Recognizing this surface means satisfying two kinds of chemistry at once. Much of it is nonpolar: leucine, valine, alanine and phenylalanine side chains lie across strands and neighboring loops, and they reward a binder that covers them with matching greasy groups. Among them sit an arginine, a serine and stretches of backbone with polar atoms, which lose their contacts with water when covered and need replacements.

The target is the FAS1 domain of mouse Stabilin-1, and the binder is a minibinder of 64 residues. Both the structures and the binding outcomes below were computed, not measured, so every effect on affinity is a prediction.

Target sequence: NGKLLDVLAATANFSTFYGMLLGYANATQRGLEFMDFLEDELTYKTLFVPVNKGFVDNMTLSGPDLELHASNATFLSINASRGTLLPAHSGLSLFISDTGPDNTSLVPLAPGAVVVSHVIVWDIMAFNGIIHALASPL

Starting binder sequence: MKHNFTEKEVKEILSELKKYLPPVLQEAVDEIKELDYDQALEALDVILKEFPEAGKKVLKKFNQ

The two are predicted to dock like this:
Amino acid sequence: NGKLLDVLAATANFSTFYGMLLGYANATQRGLEFMDFLEDELTYKTLFVPVNKGFVDNMTLSGPDLELHASNATFLSINASRGTLLPAHSGLSLFISDTGPDNTSLVPLAPGAVVVSHVIVWDIMAFNGIIHALASPL
Amino acid sequence: MKHNFTEKEVKEILSELKKYLPPVLQEAVDEIKELDYDQALEALDVILKEFPEAGKKVLKKFNQ
């Protein structure tokens, strides 16, 4: 029902992540460029959005960690399969882990990977991309 | 860097790398070892890129 950022702004359960994106864009040139990427109507991208409950202990995401949540590839639930590698906007790769029914997770293949992040809501469609909701940040 | 590893070598290299990786990636390696060769090799290449010191140690064992 609108562009990716419109969906984020309109969805209460995404407000923590959206606030961090706005802060990143306001604070850094890199953040502004990331926001421009998300706004671009000529590209179709994928955004993984942690729900508010996933941000424990006043947790915040760095700019690179925010950019880890986006891919310039199209990734739909129908395409989700074990072993898929998605390029993240941050330059890292996300491994799609599927260890059973309703157990699809994203694993950054990077030294900073501490926890897996489970997909809890698939295929929230926007005009210029797709949102998948995560239980916790990457 | 492209490598001419056999399917058996890819699995063996992944098993050795597992020892140097964070716990969440150790679980991912177990899944990667069961993928088709092309997918497993692609994931291995990413791990070697992102963990170059572990890769250096492990690949010495298999390049000799």

In the starting model, binder helix 2 supplied V24, L25, A28, E31 and I32. V24 and L25 covered the target's loop residues around A113 to V116, with L25 also on L109, while A28, E31 and I32 met F95. E31 added hydrogen bonds to S97 and to the backbone of D98. L35, in the loop after helix 2, lay against R82, G83 and F95. Helix 3 placed E42 on L85 and V46 on S93 and L109, and F51, just beyond it, covered A110 and P111. Each mutant below is compared with the parent sequence, meaning the best design at that point.

### E42->Y on helix 3

Given E42->Y, the model would expect strongly diminished binding, and the parent sequence was kept. E42 had rested against the target's L85, and Y42 touched the same residue. The contacts therefore do not explain so large a predicted loss. Tyrosine replaces a charged, flexible chain with a bulky aromatic ring, and that bulk may have been poorly tolerated here.

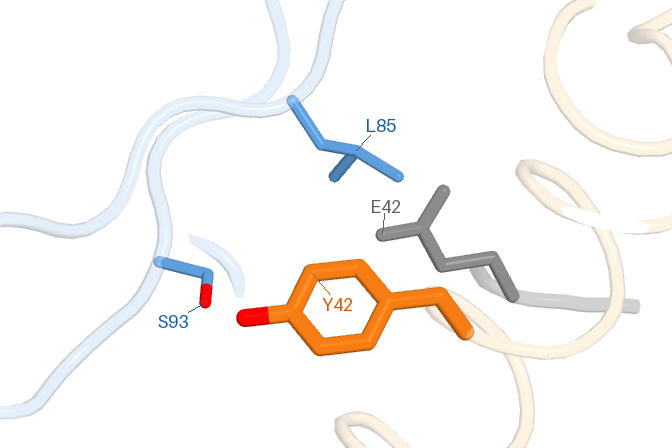
Close-up of E42->Y beside target residues L85 and S93, with the old side chain in gray, the new one in orange and the target's residues in blue. Each close-up shows one of several predicted models, with close polar atoms joined by dashes; the discussion ignores those that don't recur across predictions.

### A43->I on helix 3

With the variant A43->I on the binder, predicted affinity decreased relative to the running best, so the parent sequence stood. A43 had made only slight contact with L85 and L109. I43 reached L85 and F95 more fully, and P22 gained contact with P111, but V46 lost its contact with S93. More nonpolar contact at position 43 did not bring better predicted binding; the larger side chain may have disturbed the fit nearby.

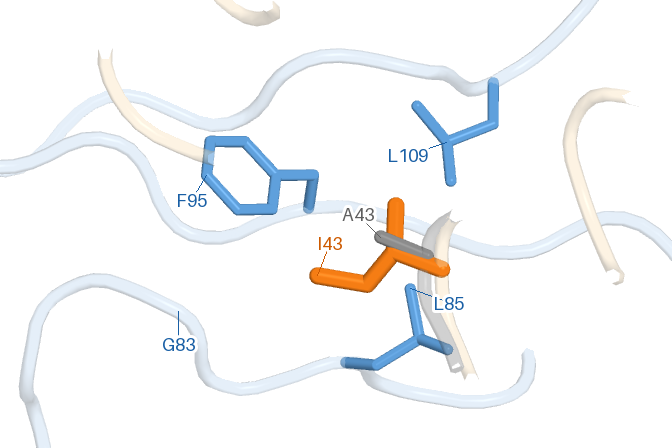
Close-up of A43->I with target residues G83, L85, F95 and L109.

### L25->Y on helix 2

Introducing L25->Y into the binder sharply decreased its predicted affinity for the target, and the parent sequence was retained. L25 had been in nonpolar contact with L109 and A113. For the tyrosine mutant the model gave no placement reliable enough to read new contacts from. One plausible reason is size: tyrosine is considerably bulkier than leucine, and it also brings a polar hydroxyl to a largely nonpolar spot.

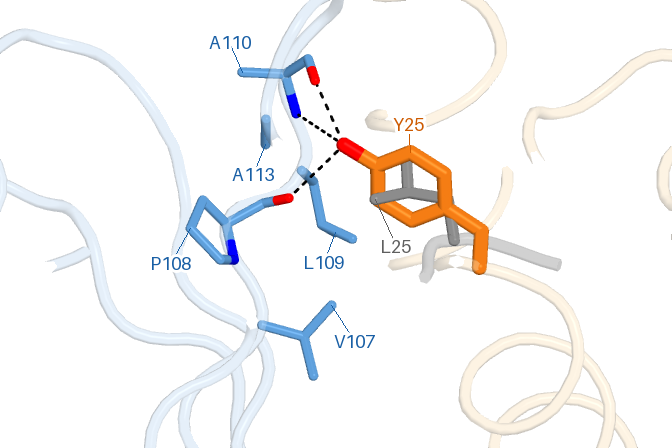
Close-up of L25->Y with target residues V107, P108, L109, A110 and A113.

### L25->E/E50->L on helices 2 and 3

Given L25->E/E50->L, the model would expect much weaker binding, and the parent sequence again remained. L25 had covered L109 and A113, while E50 had only grazed L92, L109, A110 and P111. The mutant's position on the target was too uncertain to assign new contacts. Placing a negative charge where leucine had met nonpolar side chains is a likely liability, but the two substitutions came together and their shares cannot be separated.

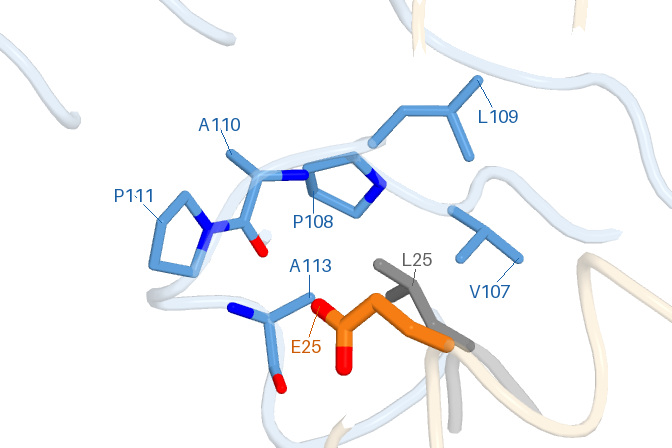
Close-up of L25->E, laid onto the earlier design's pose, with target residues V107, P108, L109, A110, P111 and A113.

### L35->I/A43->M in the loop and on helix 3

With L35->I/A43->M on the binder, predicted affinity fell far below that of the running best, and the parent sequence was unchanged. L35 had lain against R82, G83 and F95, and A43 had lightly met L85 and L109. No dependable arrangement was predicted for the mutant, so its contacts cannot account for the loss. Isoleucine is as greasy as leucine but differently branched, which suggests that shape, as well as nonpolar character, may matter; the added bulk of methionine could equally have contributed.

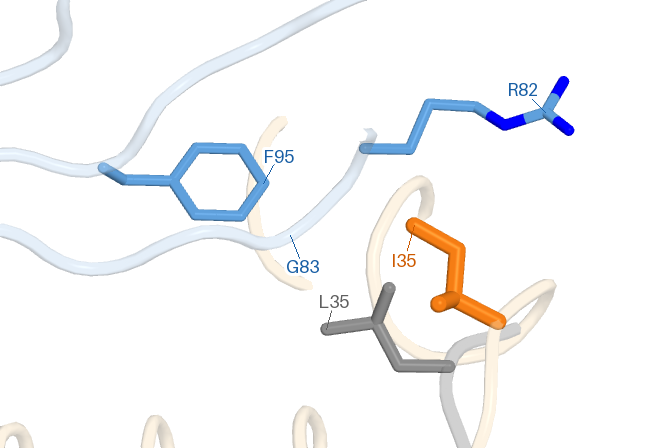
Close-up of L35->I with target residues R82, G83 and F95.

### P22->E/E50->I in the loop and on helix 3

Introducing P22->E/E50->I into the binder decreased its predicted affinity for the target, leaving the parent sequence in place. P22 had made slight contact with P111 and A113; E22 instead touched G112 and hydrogen-bonded to its backbone. I50 settled more firmly on L92, A110 and P111 than E50 had. Elsewhere, E31 lost contact with T99 and V46 with S93. Those losses may have outweighed the local gains, though the pair does not show which substitution was responsible.

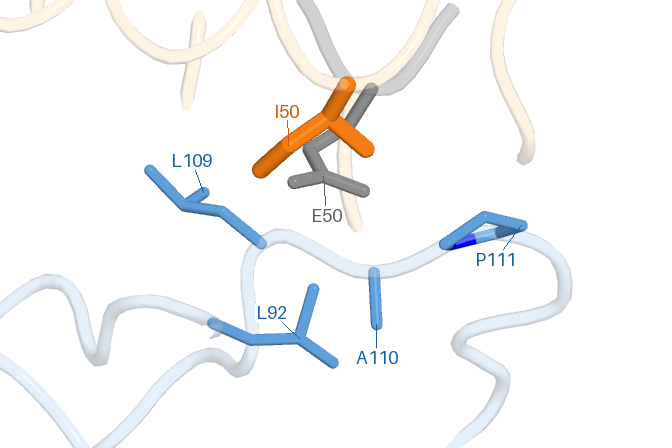
Close-up of E50->I with target residues L92, L109, A110 and P111.

### E50->I/F51->D at the end of helix 3

Given E50->I/F51->D, the model would expect diminished binding, and the parent sequence was carried on. I50 made fuller contact with L109 and A110 than E50 had. F51, however, had covered A110 and P111, and D51 held no lasting contact with the target. E31 again lost T99 and V46 again lost S93. Exchanging an aromatic ring for a small charged group probably removed useful nonpolar cover, although the accompanying change at position 50 prevents a firm assignment.

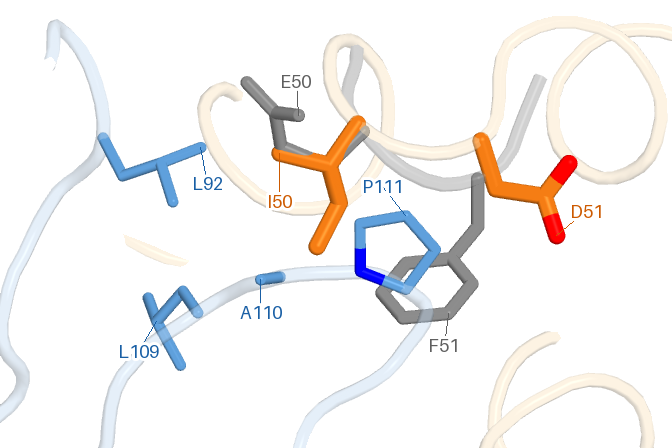
Close-up of E50->I/F51->D with target residues L92, L109, A110 and P111.

### E31->P/I32->L on helix 2

With E31->P/I32->L on the binder, predicted affinity was far lower than that of the running best, so the parent sequence persisted. E31 had touched F95, S97 and T99 and hydrogen-bonded to S97 and to the backbone of D98; I32 had met F95. The mutant could not be placed with confidence. Proline cannot supply the hydrogen bonds of glutamate's side chain and tends to disrupt helices, so it is the likelier source of trouble, but I32->L was not tested separately.

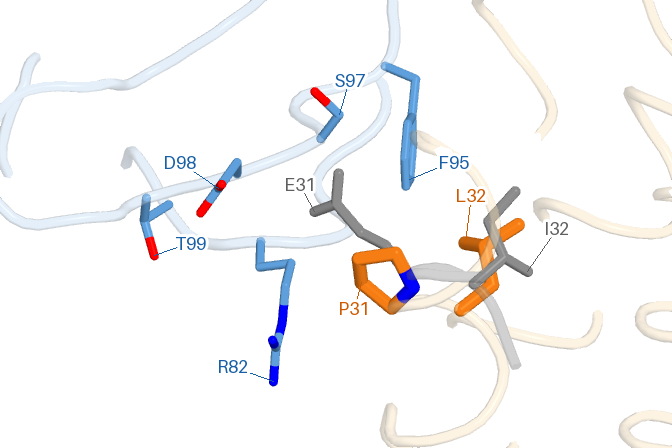
Close-up of E31->P/I32->L with target residues R82, F95, S97, D98 and T99.

### P22->D/L25->H at the start of helix 2

Introducing P22->D/L25->H into the binder increased its predicted affinity for the target, and this mutant became the new parent sequence. D22 made only faint contact with A113, much as P22 had with P111 and A113. L25 had covered L109 and A113; H25 kept L109 and added hydrogen bonds to the backbone of P108 and A110. E50 gained contact with L109 and A110, and F51 with L109. Histidine is smaller than tyrosine and combines a ring with polar nitrogens, which may suit a nonpolar patch with exposed backbone. The contribution of D22 remains unresolved.

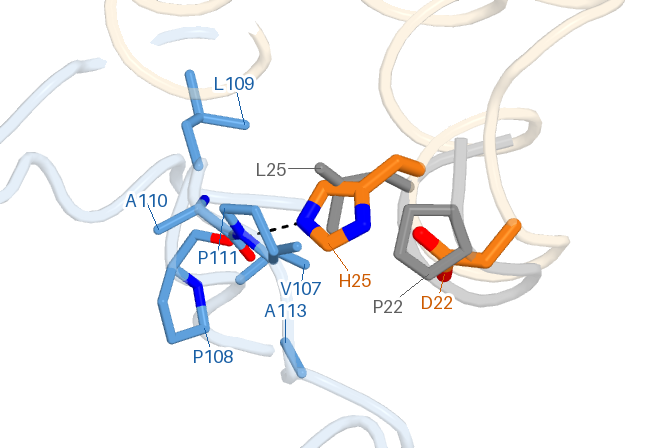
Close-up of P22->D/L25->H with target residues V107, P108, L109, A110, P111 and A113.

### A28->V on helix 2

Given A28->V, the model would expect improved binding, and the substitution was added to D22 and H25 in the parent sequence. A28 had touched F95; V28 kept that contact and also reached V107. The gain came even though V46 lost S93 and E50 lost A110. Valine's larger nonpolar side chain probably covers this part of the target better than alanine's single methyl group.

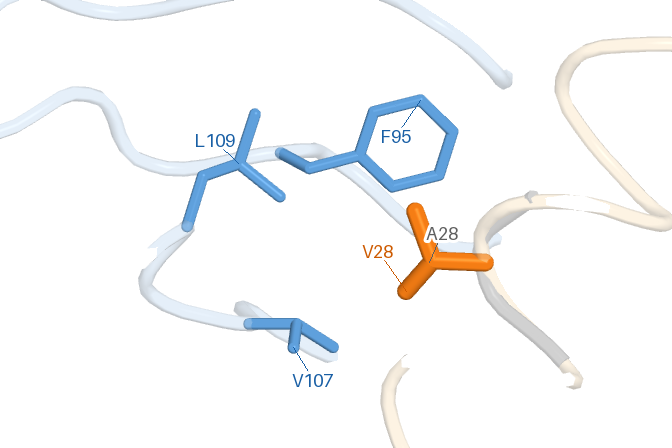
Close-up of A28->V with target residues F95, V107 and L109.

### Q39->K on helix 3

With the variant Q39->K on the binder, predicted affinity matched that of the running best, and the parent sequence was kept. Q39 had brushed R82, G83 and T84, and K39 made similarly faint contact with S81. With so little contact before or after, the side chain probably contributes little, even when it acquires a positive charge.

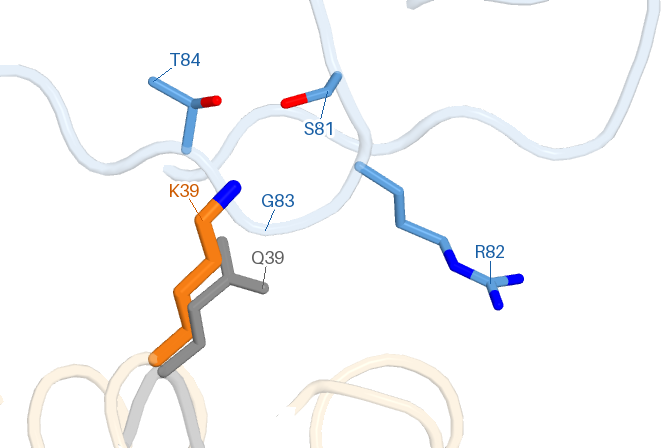
Close-up of Q39->K with target residues S81, R82, G83 and T84.

### E31->Y/L35->V on helix 2 and its following loop

Introducing E31->Y/L35->V into the binder greatly decreased its predicted affinity for the target; the parent sequence stayed. In that parent, E31 formed a salt bridge with R82 as well as hydrogen bonds to S97 and to the backbone of D98. Y31 touched G83, F95, S97, D98 and T99 and kept the bond to D98, but lost the salt bridge and the bond to S97. V35 only skimmed G83, whereas L35 had covered R82 and G83. V24 gained V107, and Q39 gained a hydrogen bond to the backbone of G83. Losing the charge pairing with R82 is a plausible cause, alongside the weaker cover at position 35.

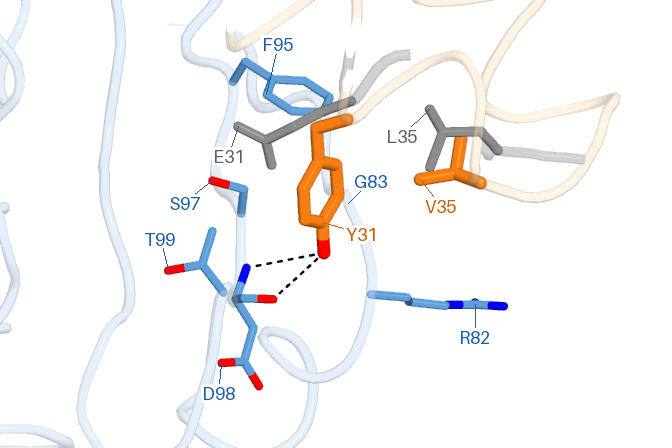
Close-up of E31->Y/L35->V with target residues R82, G83, F95, S97, D98 and T99.

### D38->K/V46->T on helix 3

Given D38->K/V46->T, the model would expect unaltered binding, and the parent sequence was not replaced. Position 38 had no steady contact with the target as either aspartate or lysine. V46 had rested on L109, and T46 did the same. Threonine is close to valine in size, which may be why the contact survived the added hydroxyl.

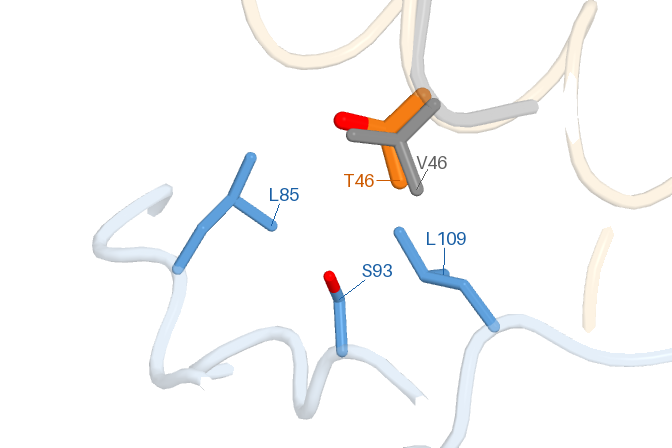
Close-up of V46->T with target residues L85, S93 and L109.

### Q39->K/A43->T on helix 3

With Q39->K/A43->T on the binder, predicted affinity was matched to the running best, so the parent sequence continued. K39 made faint contact with S81, R82, G83 and T84, little different from Q39. A43 had just met L85, while T43 lay more fully against L85 and F95. The added contact brought no predicted advantage, and the contacts do not show why.

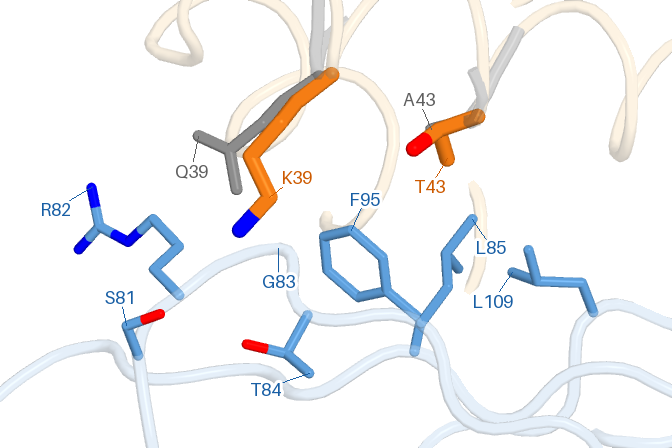
Close-up of Q39->K/A43->T with target residues S81, R82, G83, T84, L85, F95 and L109.

### A43->T on helix 3

Introducing A43->T alone into the binder left its predicted affinity for the target unchanged, and the parent sequence was retained. T43 again extended the slight contact of A43 with L85 into fuller contact with L85 and F95. Threonine is smaller than isoleucine, which may explain why it was tolerated here, whereas I43, tested in the original parent, was not.

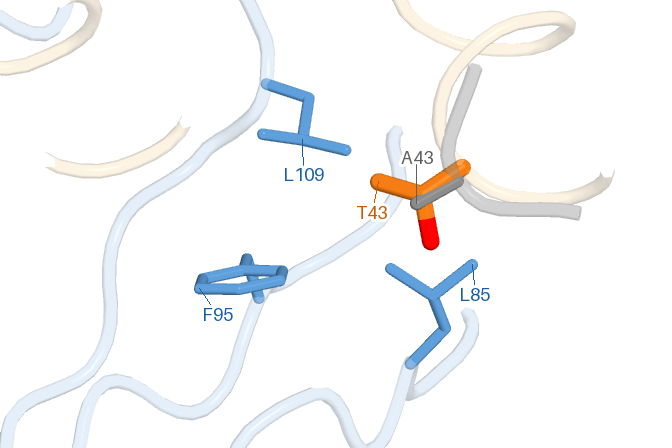
Close-up of A43->T with target residues L85, F95 and L109.

### L35->M/Q39->V in the loop and on helix 3

Given L35->M/Q39->V, the model would expect severely diminished binding, and the parent sequence held. M35 kept the contacts of L35 with R82 and G83 and added F95. V39 lay more firmly on G83 than Q39 had. The contacts therefore give no reason for the large predicted loss, and the pairing leaves open which substitution caused it.

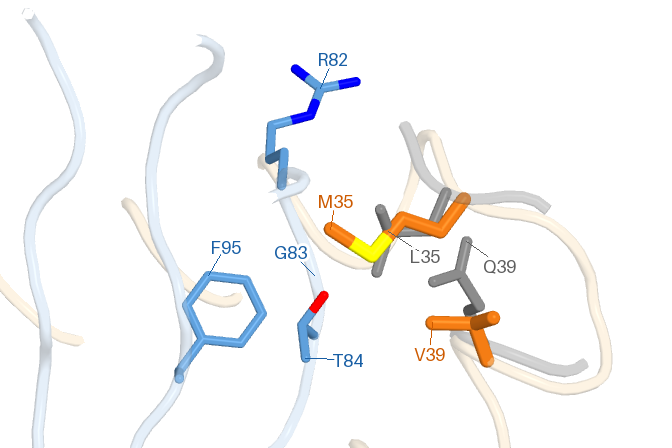
Close-up of L35->M/Q39->V with target residues R82, G83, T84 and F95.

### L35->A in the loop after helix 2

With the variant L35->A on the binder, predicted affinity decreased relative to the running best, and the parent sequence was left as it was. L35 had covered R82 and G83; A35 made no steady contact with the target. Alanine is probably too short to replace leucine's nonpolar cover, and here no second substitution complicates the comparison.

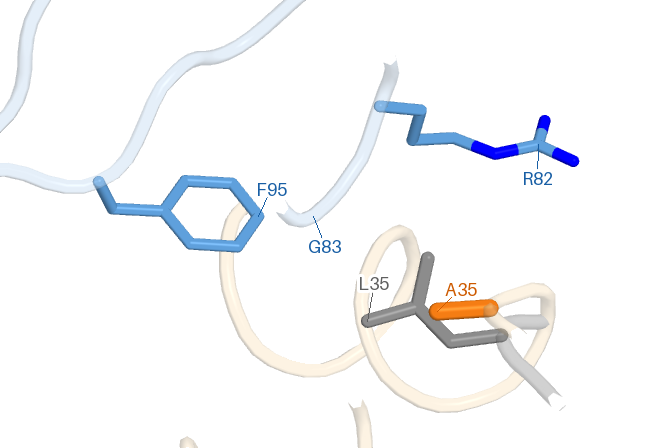
Close-up of L35->A with target residues R82, G83 and F95.

### The final design and what this target wants

The best design overall was the parent carrying P22->D, L25->H and A28->V, predicted to bind far better than the starting sequence.

Final binder sequence: MKHNFTEKEVKEILSELKKYLDPVHQEVVDEIKELDYDQALEALDVILKEFPEAGKKVLKKFNQ

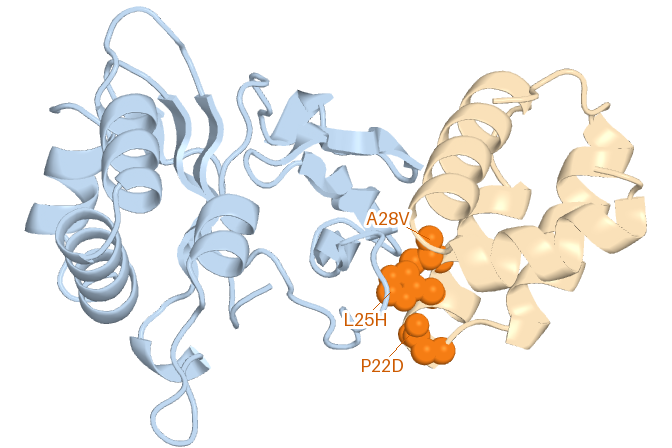
The whole final complex, with the target in pale blue, the binder in pale orange and the side chains that differ from the start as orange spheres.

The predictions favor a binder whose helix 2 carries both nonpolar cover and well-placed polar groups. At position 25 they favor histidine, modeled against V107, L109 and A113 with a hydrogen bond to the backbone of P108. Its benefit was seen only together with D22, whereas tyrosine alone, and glutamate in a pair, fared far worse. At position 28 the evidence is cleaner: valine, touching F95 and V107, was preferred to alanine.

Position 31 appears to want glutamate, which can pair with the charge of R82 and hydrogen-bond to S97 and the backbone of D98. Proline and tyrosine there both accompanied large predicted losses, though each came with a second substitution. Position 35 favors leucine over R82 and G83. Alanine alone was worse, and isoleucine, valine and methionine each appeared in pairs that fared far worse.

On helix 3, the predictions favor keeping E42 beside L85 and avoiding tyrosine there. Position 43 accepts alanine or threonine, but isoleucine was unfavorable. Position 46 tolerates valine or threonine against L109, and position 39 tolerates glutamine or lysine. Near the helix's end, it seems prudent to keep E50 and the aromatic F51 over L109, A110 and P111, since the pairs that altered them lost predicted affinity, though neither was tested alone. Across the site, extra contact was no guarantee of stronger predicted binding; the size, shape and charge of the side chain had to suit its position as well.